The starting design was an 89-residue minibinder that lay with its first two helices against the target, a bacterial four helix bundle protein.

Target sequence: MQSLGNILKTKTVDKNKYIFREFQDYGVRLAEDLGDLAHKSLYIRLAKTVDRQILEQCKRFVIDSNANNKGALFMWKMKQLHQKVHNT

Starting binder sequence: EKELEALIFDYVLGKFSKVANQFNALPDGDPRVPGATDLLREIFAAAASMAKDSPEFKKKLQDAIQKHYSEAKNSQLKALLKEFIKDVS

Structure prediction before any mutation:
């Protein structure tokens, strides 16, 4: 027999799973868009940590650039935008 | 925040090392050398930009370039790495 406490913990865990899955889905999609699936766990961390608007700006910049290594350019652009916020 | 910056820089430095190693495996004058050169320049430019604001990252970049330079057997790679040593100074 399951206790009420176990049912409540399961619902809490499901809510946290949904939030983590959203970050995972975005991060994997971003890695796919940049052709960098080998590093998908880094993009998932970025999806959890960095403002989504910043990530989208960096992706648009990189896709428009025709860069040979899109992942490296993406990381550079994101650091530049992150530094700009700190300097203000 | 500092942890994220270090992760990003280590990612870029890892890409630099991987491409440098692949380039070093090519014989001198291999048809793939121009493409490998362009790729390594792009990654270096990203790493050097990140290093401008961080003495710690600059030292890591310098150490990595020097290590690959000392190990380079492909003469075109060695010349390119010598250029990077000067540029990051």
């Amino acid at each position: 027999m399951q206790s009420l406490g176990n049912i409540l913990k399961t619902k809490t865990v499901d809510k946290n799973k949904y939030i983590f899955r959203e970050f995972q889905d975005y991060g994997v999609r971003l890695a796919e868009d940049l052709g960098d699936l080998a590093h998908k766990s880094l993009y998932i961390r970025l999806a959890k940590t960095v403002d989504r608007q910043i990530l989208e700006q960096c992706k648009r910049f990189v896709i428009d650039s025709n860069a040979n290594n899109k992942g490296a350019l993406f990381m550079w652009k994101m650091k530049q935008l992150h530094q700009k916020v700190h300097n203000t | 925040e500092k942890e994220l910056e270090a992760l990003i820089f280590d990612y870029v430095l890892g890409k630099f090392s991987k491409v440098a190693n692949q380039f070093n495996a090519l014989p001198d004058g291999d048809p793939r050398v121009p493409g490998a050169t362009d790729l390594l320049r792009e990654i270096f430019a990203a790493a050097a930009s990140m290093a401008k604001d961080s003495p710690e990252f600059k030292k890591k970049l310098q150490d990595a370039i020097q290590k690959h330079y000392s190990e380079a057997k492909n003469s075109q790679l060695k010349a390119l790495l010598k250029e990077f040593i000067k540029d990051v100074s």

On the binder's first helix, L4, L7 and I8 rested against target R45, L46, T49, M75 and M78. Binder Y11 sat among target H39, L42, G71 and M75 and hydrogen-bonded to target D36, which also formed a salt bridge with binder K15. On the second helix, L39 and E42 met the target loop holding N68 and N69, while A46, S49 and M50 lay along target M75, W76 and K79. Two binder loop residues added hydrogen bonds, E1 to target H82 and H86, and D53 to target Q83.

All structures and binding effects described here came from computation, not experiment. Each round applied one or more swaps to the template, the best design up to that point.

In round 1, Y11H/M50P/D53L lowered predicted binding. The variant could not be placed reliably on the target, so its contacts were unknown. The swaps replaced the tyrosine bonded to target D36, put a helix-disrupting proline where methionine had touched target M75 and K79, and removed the polar partner of target Q83. Any of the three could have been responsible.

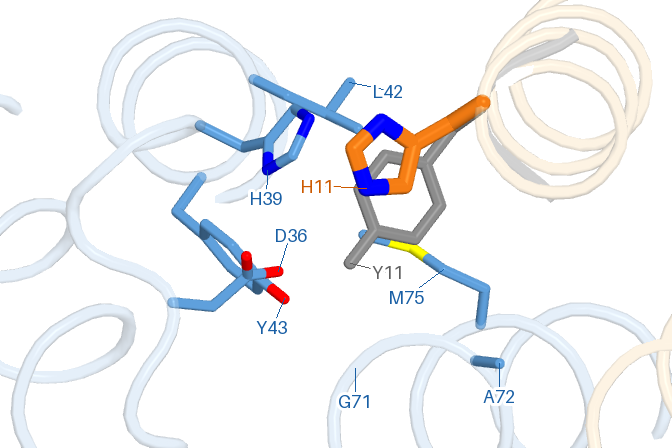
Y11H, laid onto the template's pose near target D36, H39, L42 and M75, with the old side chain gray, the new one orange and target residues blue. In every panel, a dashed line is a polar contact in that particular model; a bond that most other predictions lack is treated as absent in the text.

Round 2 compared E1L with the template, and the computed outcome was negative for binding. The glutamate at the binder's N-terminus had hydrogen-bonded to target H82 and H86, which a leucine side chain cannot do. No dependable model of the new complex emerged, but a hydrophobic group may have been a poor match for this polar edge.

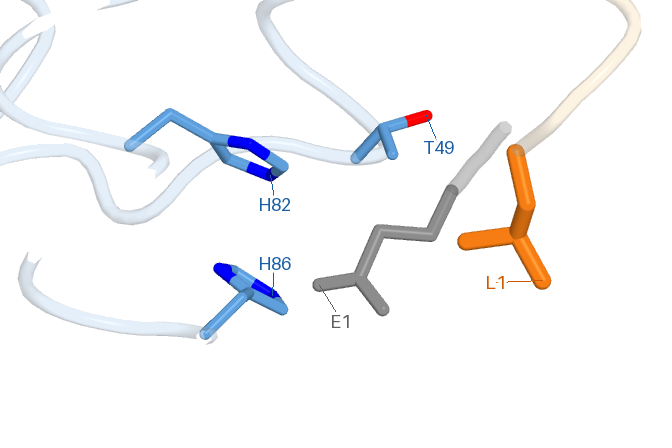
E1L beside target T49, H82 and H86.

The binder bearing K15Y, in round 3, was predicted to engage the target less tightly than the template did. Tyrosine could not reproduce the lysine's salt bridge with target D36, although the trouble may instead have been fitting a bulky ring among polar neighbors. The variant's placement was too uncertain to tell.

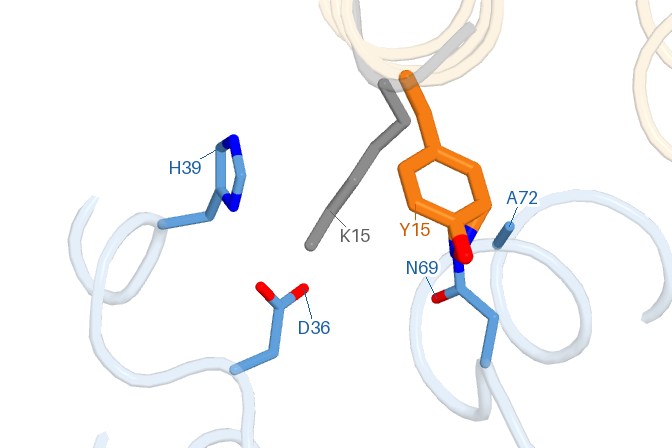
K15Y with target D36, H39, N69 and A72.

In round 4, L39N raised predicted binding by a wide margin. The leucine on the second helix had merely leaned against target N68 and N69, whereas asparagine formed hydrogen bonds with N69, including one involving the backbone. Binder E42 also gained a hydrogen bond to target N69 and contact with A67, and binder F9 reached target K79. The salt bridge from binder K15 to target D36 was lost. The target's asparagine-bearing loop apparently suited an amide better than a hydrocarbon, and this variant became the template.

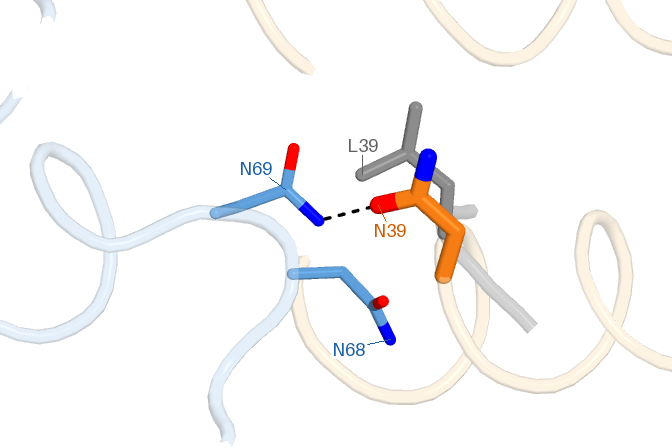
L39N next to target N68 and N69.

For A46D, in round 5, the computed outcome was strongly negative for binding. Both alanine and aspartate lay against target W76, and the only other change was a new contact between binder Y11 and target A72, so the contacts alone did not explain the drop. A likely cost was stripping water from a charged carboxylate to press it against the tryptophan ring.

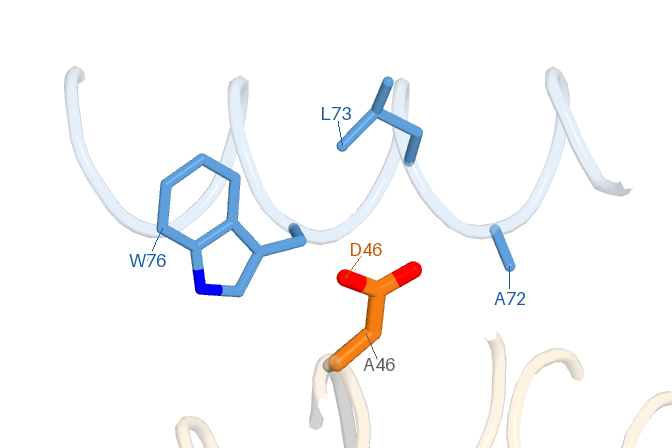
A46D facing target A72, L73 and W76.

The round 6 binder, bearing E42N, was expected to hold the target less tightly than the template did. Glutamate had reached from the second helix to target A67 and N68 and hydrogen-bonded to the backbone of N68 and N69. The shorter, neutral asparagine kept no lasting contact, and the backbone hydrogen bond between binder N39 and target N69 also disappeared. Binder positions 39 and 42 thus seemed to grip the loop together.

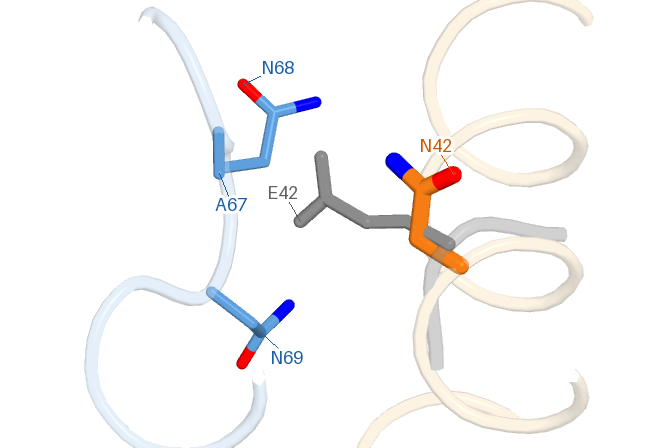
E42N alongside target A67, N68 and N69.

In round 7, L7K/Y11R/E42L sharply lowered predicted binding, and no trustworthy arrangement of the complex was obtained. Binder L7 had lain against target R45, where lysine would bring like charges together. Arginine replaced the ring seated among target H39, L42 and M75, and leucine could not supply the hydrogen bonds of binder E42. Each was a plausible liability, but their effects could not be separated.

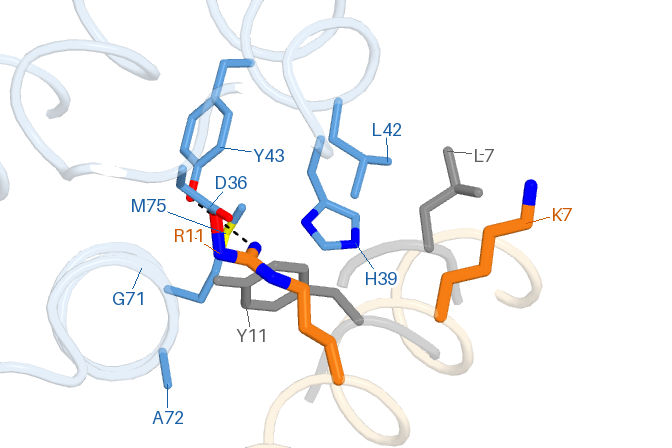
Y11R and L7K, with target D36, H39, L42, Y43 and M75.

Round 8 set E3K/L4E/E42D against the template, with a computed outcome that was heavily negative for binding. On the first helix, K3 gave up the glutamate's salt bridge with target R45, and E4 traded a hydrophobic contact with target L46 for a hydrogen bond to T49. Binder D42 kept its charge but only grazed target N68, and binder N39 lost its backbone hydrogen bond to target N69. Aspartate therefore looked too short for the loop, though the other swaps may have shared in the decline.

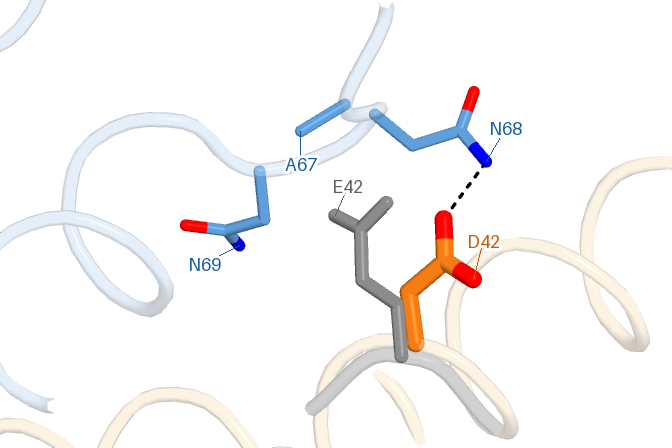
E42D near target A67, N68 and N69.

The binder bearing D53H, in round 9, was predicted to engage the target about as tightly as the template did. This loop aspartate had formed a salt bridge with target K79 and a hydrogen bond with Q83, whereas histidine only brushed Q83. Those polar links probably contributed little, as is common where water competes for them. The swap was not kept.

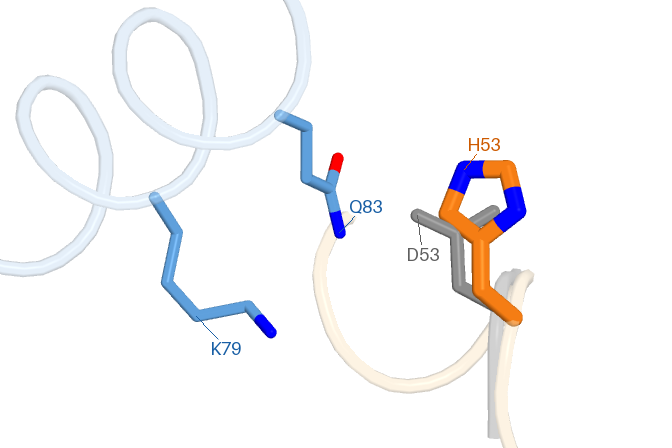
D53H with target K79 and Q83.

In round 10, E1L/V12Y/E42G greatly reduced predicted binding. The binder's position was left unresolved, but glycine plainly removed the side chain that had bonded to target N68 and N69, and it also tends to loosen a helix. Tyrosine added bulk where binder V12 had lightly touched target M75, and E1L had already been unfavorable on the earlier template. No single swap could be assigned the loss.

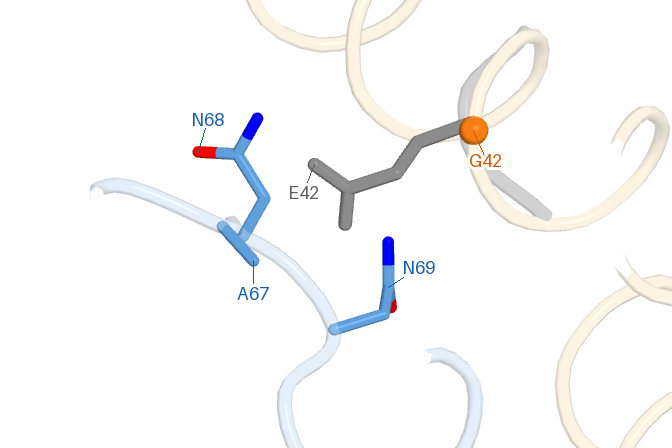
E42G, laid onto the template's pose, with target A67, N68 and N69.

Round 11 compared I8L with the template, and the computed outcome was positive for binding. Leucine kept the first helix's contacts with target M75 and M78 and extended them to K79. Nearby, binder L4 shifted from target L46 to V50 and H82, while binder E5 lost a salt bridge and F9 a contact with target K79. Because the two side chains are isomers, the gain probably reflected shape, or leucine's greater ease in a helix. I8L joined L39N in the template.

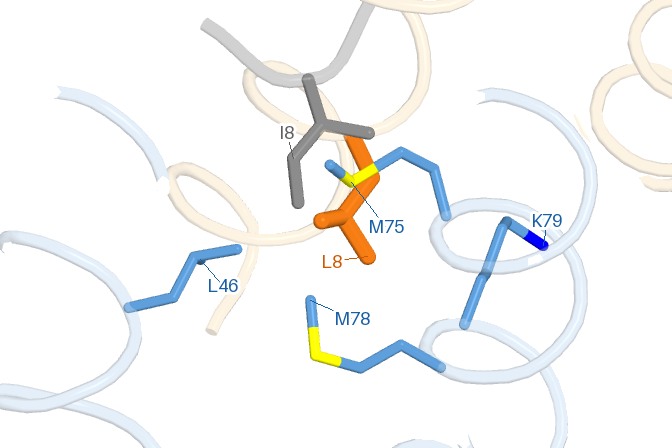
I8L among target L46, M75, M78 and K79.

The round 12 binder, bearing S49D, was modelled as holding the target about as tightly as the template did. Serine and aspartate each touched target W76 from the second helix and hydrogen-bonded to it. That bond may explain why a carboxylate was tolerated here but not at binder position 46. The template retained serine.

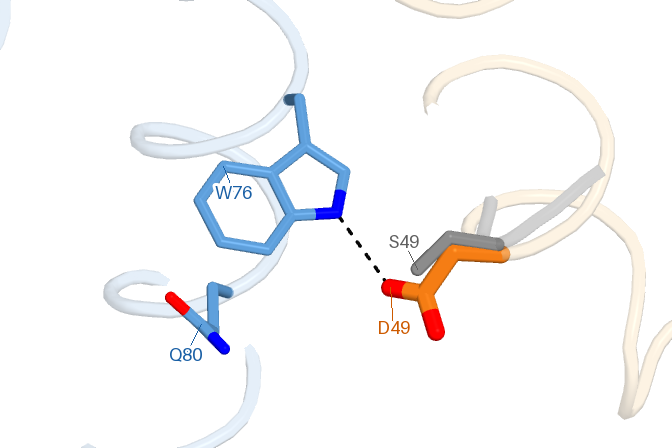
S49D beside target W76 and Q80.

In round 13, E1S/K2E/K15Q raised predicted binding. Binder S1 made a backbone hydrogen bond with target H82, replacing the glutamate's contacts with H82 and H86, and neither residue at binder position 2 touched the target consistently. Binder Q15 rested on target N69 and hydrogen-bonded to it, where lysine had hardly reached. Around that loop, binder N39 exchanged its hydrogen bonds to target N69 for contact with N68, and a hydrogen bond from binder E42 moved from N69 to N68. The new polar contacts may have helped, but no swap was tested alone. All three entered the template.

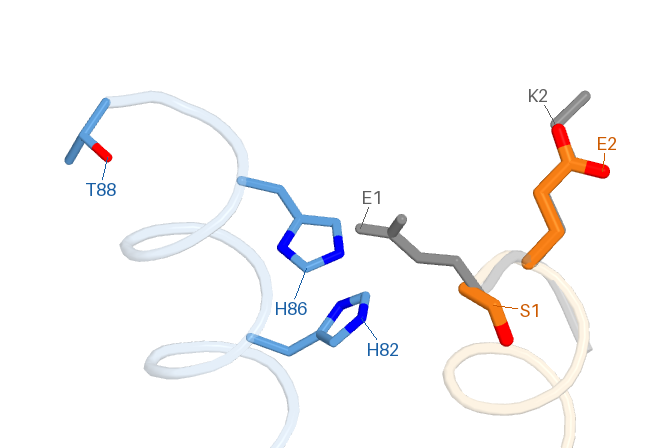
E1S and K2E, with target H82, H86 and T88.

For D38Q, in round 14, the computed outcome was flat for binding. Both side chains only skimmed target N68 from the second helix, suggesting a peripheral position. Binder E42 lost its contact with target A67 and its bond to the N69 backbone without evident net cost. The template was unchanged.

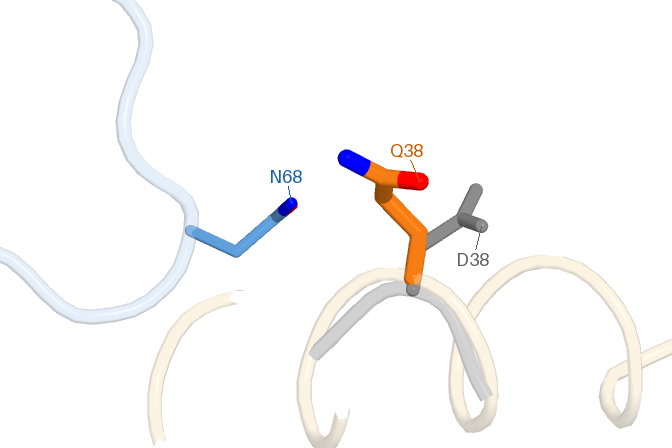
D38Q near target N68.

The binder bearing V12M, in round 15, was predicted to engage the target less tightly than the template did. Valine on the first helix had fitted against target A72 and M75, whereas methionine touched A72 and W76. Binder Q15 no longer rested on target N69, and binder M50 lost a backbone hydrogen bond with target K79. The longer side chain may have crowded the interface and displaced these contacts, and valine was retained.

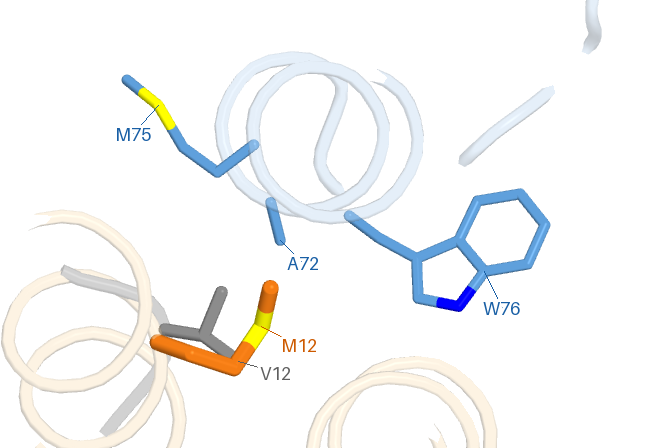
V12M facing target A72, M75 and W76.

In round 16, S1D/L4Q/E5Y lowered predicted binding. Binder D1 lost the backbone hydrogen bond with target H82. Binder Q4 left the leucine's site on target V50 and H82 to touch L46 and hydrogen-bond to T49, and binder L7 lost contact with target L42. Binder Y5 preserved the glutamate's contacts with target K79 and H82, making the other two swaps likelier causes, although none was isolated.

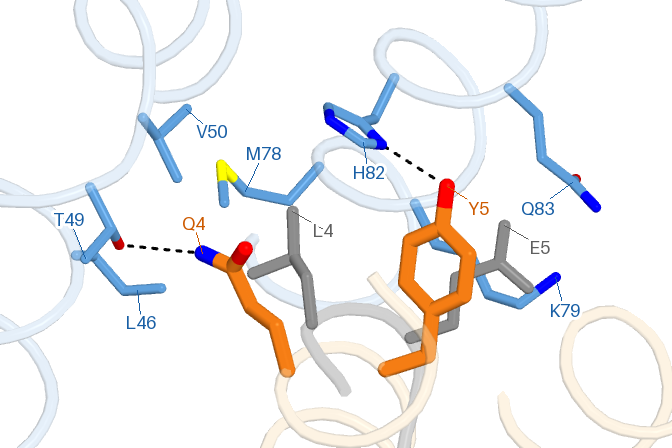
E5Y and L4Q, with target L46, T49, V50, K79 and H82.

The best design overall was the template from round 13, which carried E1S/K2E/I8L/K15Q/L39N and was predicted to bind far better than the start, with a confidently modelled interface.

Final binder sequence: SEELEALLFDYVLGQFSKVANQFNALPDGDPRVPGATDNLREIFAAAASMAKDSPEFKKKLQDAIQKHYSEAKNSQLKALLKEFIKDVS

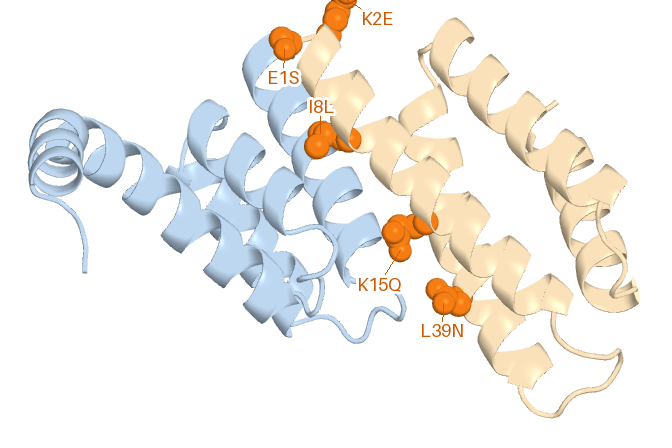
The whole final complex, with the target pale blue, the binder pale orange and the side chains that differ from the start as orange spheres.

Taken together, the predictions favored a binder that met the target's helices with well-fitted hydrophobic groups and its A67 to N69 loop with polar ones. On the binder's first helix, this meant leucine at position 8 against target M75, M78 and K79, and a compact valine at 12. Binder L4, L7 and Y11 completed that face, with the tyrosine bonding to target D36, though these were only ever replaced in combination. Facing the loop, the preferred binder residues were asparagine at 39 and a full-length glutamate at 42, with glutamine at 15 supported as part of a group. Against target W76, the predictions favored a small, uncharged residue at binder position 46, while positions 38, 49 and 53 each tolerated the single swap tried. They argued against a carboxylate at binder position 46, a shorter or nonpolar side chain at 42, extra bulk at 12, an aromatic ring at 15, and leucine at 1 or 39.